Engineer: The target is a Nif11-like leader peptide family natural product from Polyangium: MSKKSVEELIGRALTDVEFRKKLLAAPEATLTAEGYEAGPEVIEAIKSANPDEVNAMAQGLESQMAQRKAAS

The starting binder is an antibody Fv: VH: QVQLVQSGAEVKKPGSSVKVSCKASGGSSSLLIVSWVRQAPGQGLEWMGGINTVLDKTNYAQKFQGRVTITADESTSTAYMELSSLRSEDTAVYYCARSRNIFALEAGMAKVWGQGTLVTVSS VL: AIRMTQSPSSVSASVGDRVTITCRASQGIVKLLAWYQQKPGRAPKLLISTASSLQSGVPSRFSGGGSGRGFTLTISSLQLEDFATYYCQQVLDSPFTFGQGTKVEIK

Where does it sit?

Analyst: Against a mostly helical surface. Its heavy chain (HC) inserts CDR-H3 among hydrophobic target residues, including I10, L23, I46 and V54, while its light chain (LC) lies along target E53 to Q64. Numbering is sequential along each chain. Every structure and outcome here is computed, and none is measured.

Engineer: Does HC L55I/LC L32Y bind more strongly than the starting design, our first parent?

Analyst: No, predicted binding weakens greatly. HC I55 still touches target E7. LC L32, in CDR-L1, packed against target A56 and M57; tyrosine instead hydrogen-bonds to M57's backbone and touches G60. HC K57 loses its salt bridge to target E7, and HC N101 leaves target M57. The larger ring may displace the binder.

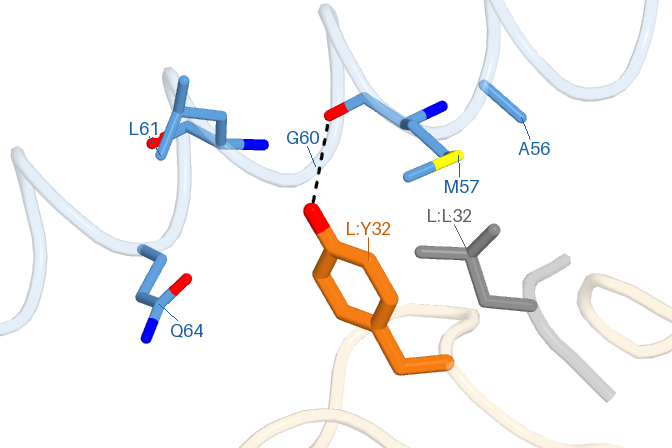
LC L32Y beside target A56, M57 and G60, with the old side chain gray, the new one orange and target residues blue. These views use one predicted model apiece and draw its polar contacts as dashes; the description keeps to bonds found in a majority of the models.

Engineer: Which way does HC S30G/LC L92R shift affinity?

Analyst: Downward; affinity likely drops. HC position 30 only grazes target E41 either way. In CDR-L3, arginine trades leucine's packing on target G60 and Q64 for a hydrogen bond to S63, perhaps poor compensation for the lost nonpolar contact.

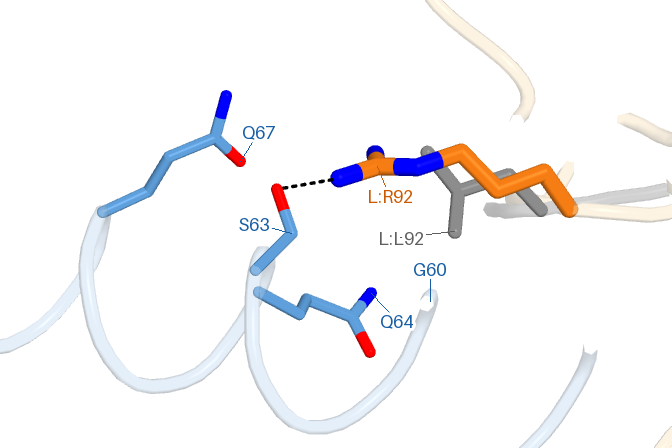
LC L92R near target G60, S63 and Q64.

Engineer: Is HC L32E/I102L likely to harm binding?

Analyst: Yes, it is likely harmful. HC L32, in CDR-H1, rested against target E41, whereas glutamate finds no stable contact, plausibly because like charges repel. HC L102 keeps isoleucine's partners, target I10 and A45.

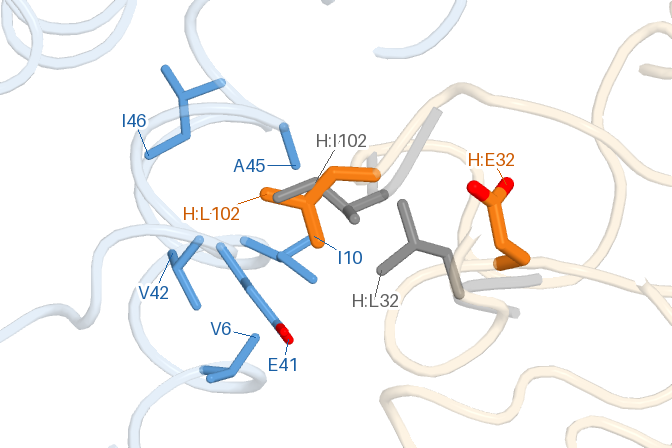
HC L32E/I102L with target I10, E41 and A45.

Engineer: Does LC L32K/S49K lose or gain affinity?

Analyst: It is predicted to lose a great deal. LC L32 covered target A56 and M57, and framework residue LC S49 hydrogen-bonded to target E53. The variant cannot be placed reliably, so its contacts are unknown. Putting a charge against that nonpolar patch is one possible cause.

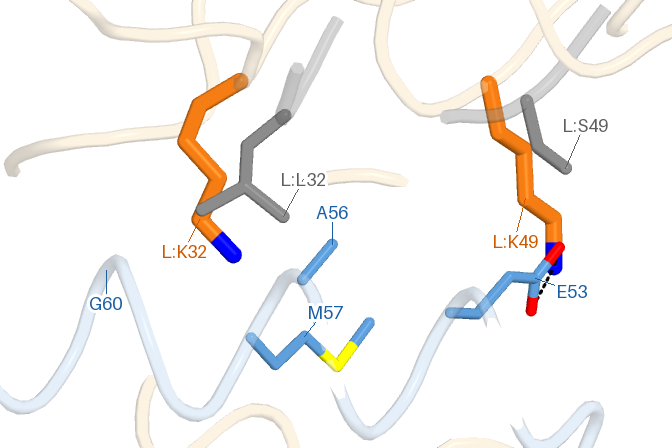
LC L32K/S49K with target E53, A56 and M57.

Engineer: Does HC S30K/F103L/LC S49K bind better or worse than the parent?

Analyst: Worse, by prediction. HC K30 now packs against target E41, and LC K49 forms a salt bridge with target E53. But HC F103, in CDR-H3, filled a pocket lined by target A13, L23, L24, I46, A49 and V54, and leucine reaches only I10 and V54. Underfilling that pocket probably outweighs the additions.

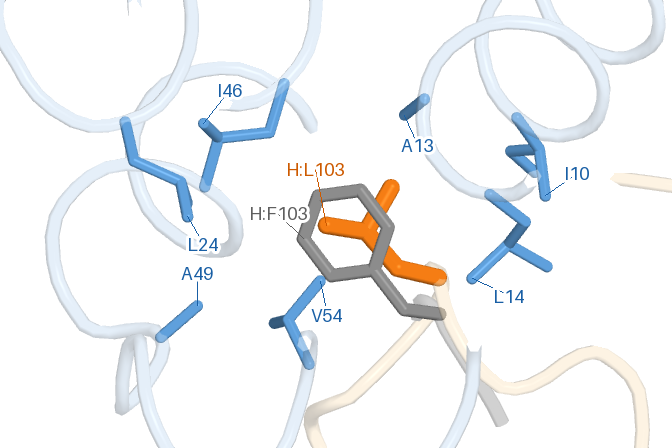
HC F103L among target I10, A13, L24, I46, A49 and V54.

Engineer: Could HC L32F/R100T cost the binder some grip?

Analyst: No, the modelled grip stays about the same. Phenylalanine lies against target E41 as leucine did. HC R100, in CDR-H3, only brushed target E44, A45 and S48, and threonine brushes A45. Contacts gained and lost elsewhere may cancel out.

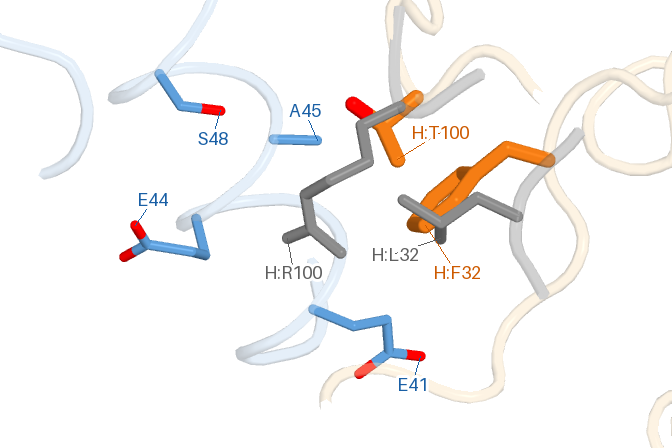
HC L32F/R100T with target E41, E44, A45 and S48.

Engineer: Does HC L32Y/R100N/E106D bring stronger binding?

Analyst: Yes, stronger binding is predicted, and this becomes the parent. Tyrosine packs against target E41 and A45 and adds a hydrogen bond to E41's backbone. Asparagine turns arginine's glancing contact into a hydrogen bond with target S48. HC position 106 has no steady partner before or after. The new bonds plausibly help, though their shares cannot be separated.

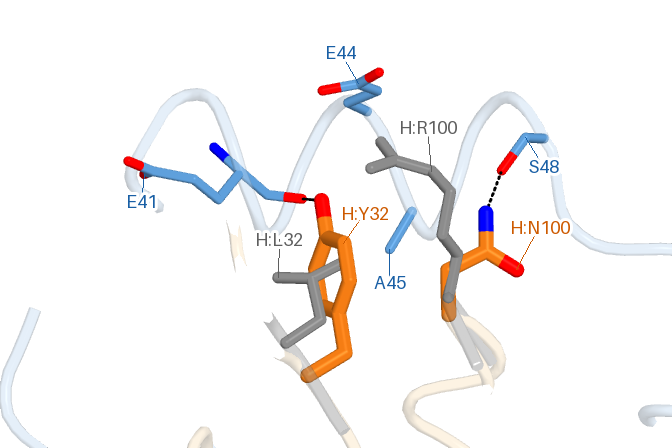
HC L32Y/R100N with target E41, E44, A45 and S48.

Engineer: In which direction does HC Y32G/I102V move affinity?

Analyst: Sharply downward, in the prediction. Glycine gives up the tyrosine's packing and hydrogen bond, while the shorter valine keeps target A45 but loses I10. Both edits probably leave gaps.

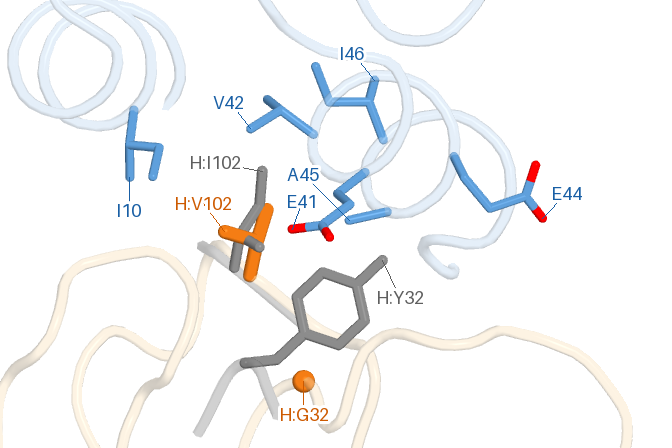
HC Y32G/I102V with target I10, E41 and A45.

Engineer: Would HC F103W/LC L92V be harmful?

Analyst: Yes, it likely hurts binding. Tryptophan stays in the pocket, exchanging target I10 for M57. LC L92 packed against target G60 and Q64, with a backbone hydrogen bond to Q64, but valine merely skims Q64. Either an ill-fitting ring or the shorter reach could be responsible.

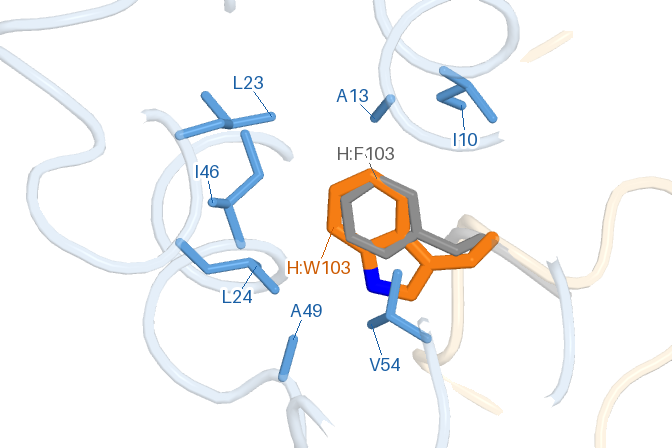
HC F103W among target I10, A13, L23, I46 and V54.

Engineer: Does HC K57R/S99N lose or gain against the parent?

Analyst: It gains predicted affinity and is carried forward. The edited residues' contacts don't explain why: in CDR-H2, arginine drops lysine's salt bridge to target E7, and HC position 99 has no steady contact either way. The benefit may be indirect, since HC K111 gains a salt bridge to target E53 and LC S49 packs against that glutamate.

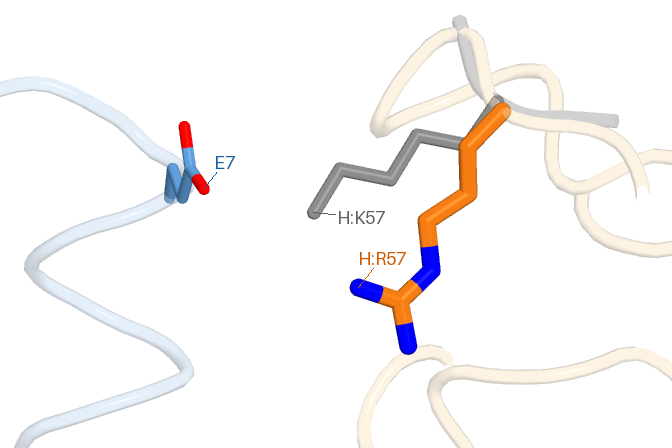
HC K57R and target E7.

Engineer: Is binding better or worse with HC S28T/LC D93S?

Analyst: Neither; computed binding looks about equal, so the parent stays. In CDR-H1, threonine packs against and hydrogen-bonds to target E44, which serine scarcely reached. In CDR-L3, serine loses aspartate's hydrogen bond to target Q64. The two may offset each other.

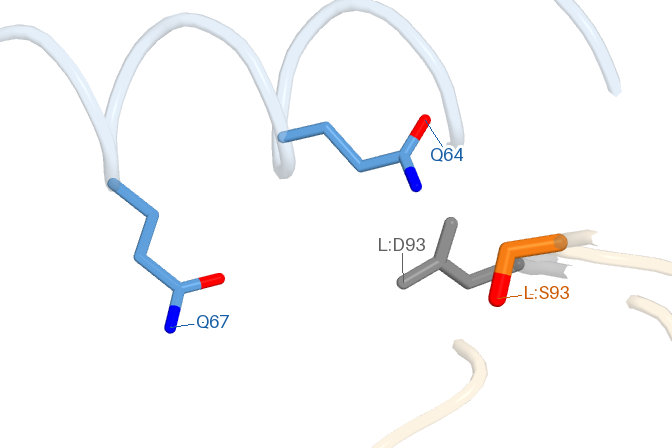
LC D93S with target Q64 and Q67.

Engineer: Could HC M109L/K111Y loosen the grip?

Analyst: No, the predicted grip tightens, making this the parent. In CDR-H3, leucine grazes target M57 as methionine did. Tyrosine replaces lysine's salt bridge to target E53 with a hydrogen bond and packing, which may seat that glutamate more snugly. Elsewhere, LC Q55 hydrogen-bonds to target E53, HC R57 forms a salt bridge with target E7, and HC F103 regains target L24.

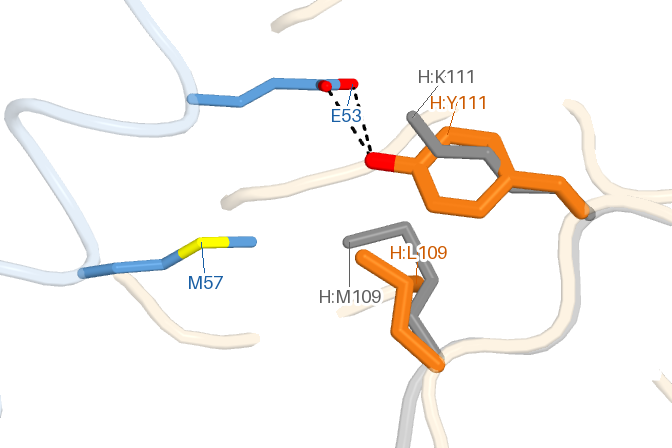
HC M109L/K111Y with target E53 and M57.

Engineer: Does HC Y32L/R57N strengthen binding?

Analyst: No, modelled binding is far weaker. Leucine only brushes target E41 and A45 and has no hydroxyl for the backbone hydrogen bond. Short, uncharged asparagine loses the salt bridge to target E7. Both losses may contribute.

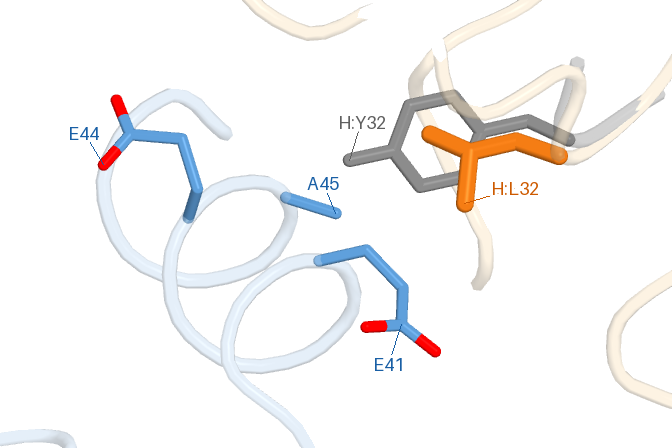
HC Y32L with target E41, E44 and A45.

Engineer: Where does HC S30N/R57Y/A104V take affinity?

Analyst: Downward; it likely falls steeply. Asparagine, like serine, hardly touches target E41, and tyrosine gives up the salt bridge to target E7. In CDR-H3, valine keeps alanine's contact with target M57, but HC N101 loses its own, suggesting that the branched side chain crowds the loop.

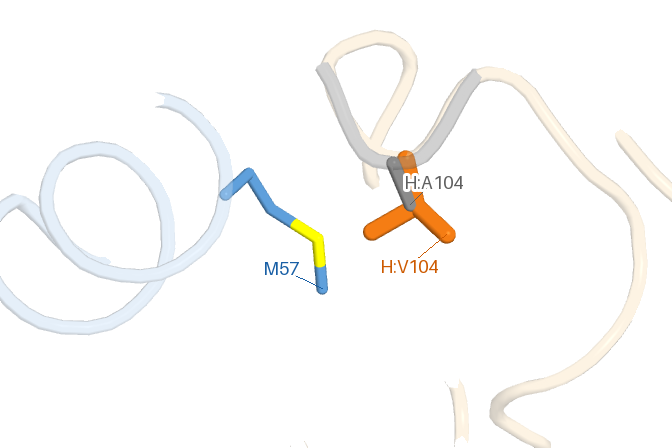
HC A104V beside target M57.

Engineer: Is HC Y32F/F103W/LC V30I likely to do harm?

Analyst: Yes, it is likely very harmful. Phenylalanine keeps the packing on target E41 and A45 but not the hydrogen bond. Tryptophan gains target L14 and loses I10, L23 and L24, while HC N101 and A104 both leave target M57, so the bigger ring may shift CDR-H3. LC I30 touches target Q59 as valine did.

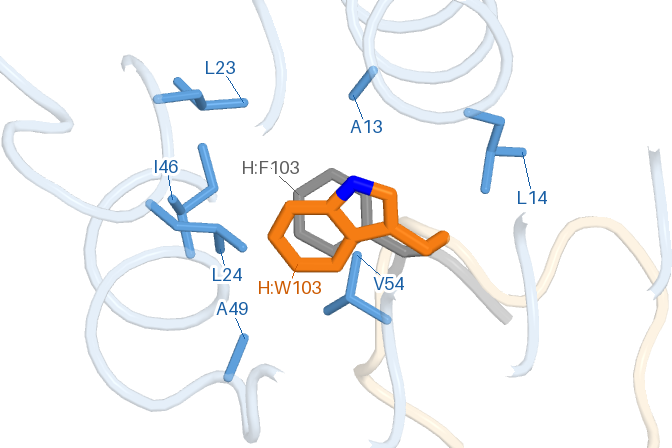
HC F103W among target A13, L14, L23, L24 and V54.

Engineer: Which design comes out best overall?

Analyst: The one carrying HC L32Y/K57R/S99N/R100N/E106D/M109L/K111Y with the LC unchanged. It has a confidently modelled interface and is predicted to bind far better than the start: VH: QVQLVQSGAEVKKPGSSVKVSCKASGGSSSLYIVSWVRQAPGQGLEWMGGINTVLDRTNYAQKFQGRVTITADESTSTAYMELSSLRSEDTAVYYCARNNNIFALDAGLAYVWGQGTLVTVSS VL: AIRMTQSPSSVSASVGDRVTITCRASQGIVKLLAWYQQKPGRAPKLLISTASSLQSGVPSRFSGGGSGRGFTLTISSLQLEDFATYYCQQVLDSPFTFGQGTKVEIK

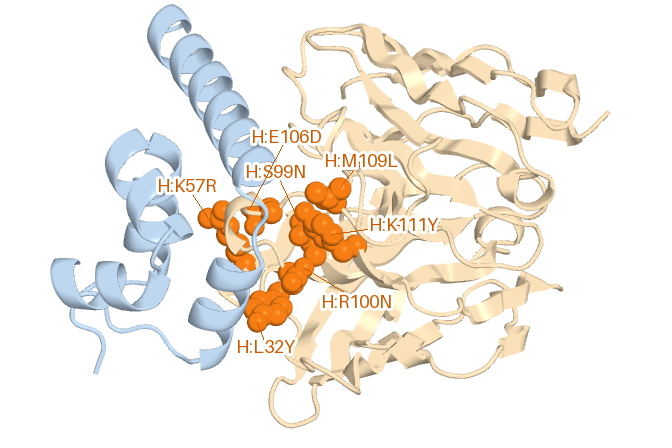
The whole final complex, with the target pale blue, the binder pale orange and side chains that differ from the start as orange spheres.

Engineer: What does this target want from a binder?

Analyst: The predictions favor a closely fitted hydrophobic core: phenylalanine at HC 103 in the pocket, isoleucine at HC 102 against target I10 and A45, and small alanine at HC 104 against target M57. Leucines suit LC 32 and LC 92, along target A56 to Q64.

Around that core, they favor tyrosines that both pack and hydrogen-bond, at HC 32 for target E41 and HC 111 for target E53. They also favor asparagine at HC 100 for target S48 and a positive side chain at HC 57 near target E7.

They argue against resizing HC 103, putting glycine or an acid at HC 32, and replacing those LC leucines with charged or differently sized residues. Because every trial combines edits, each preference remains an inference.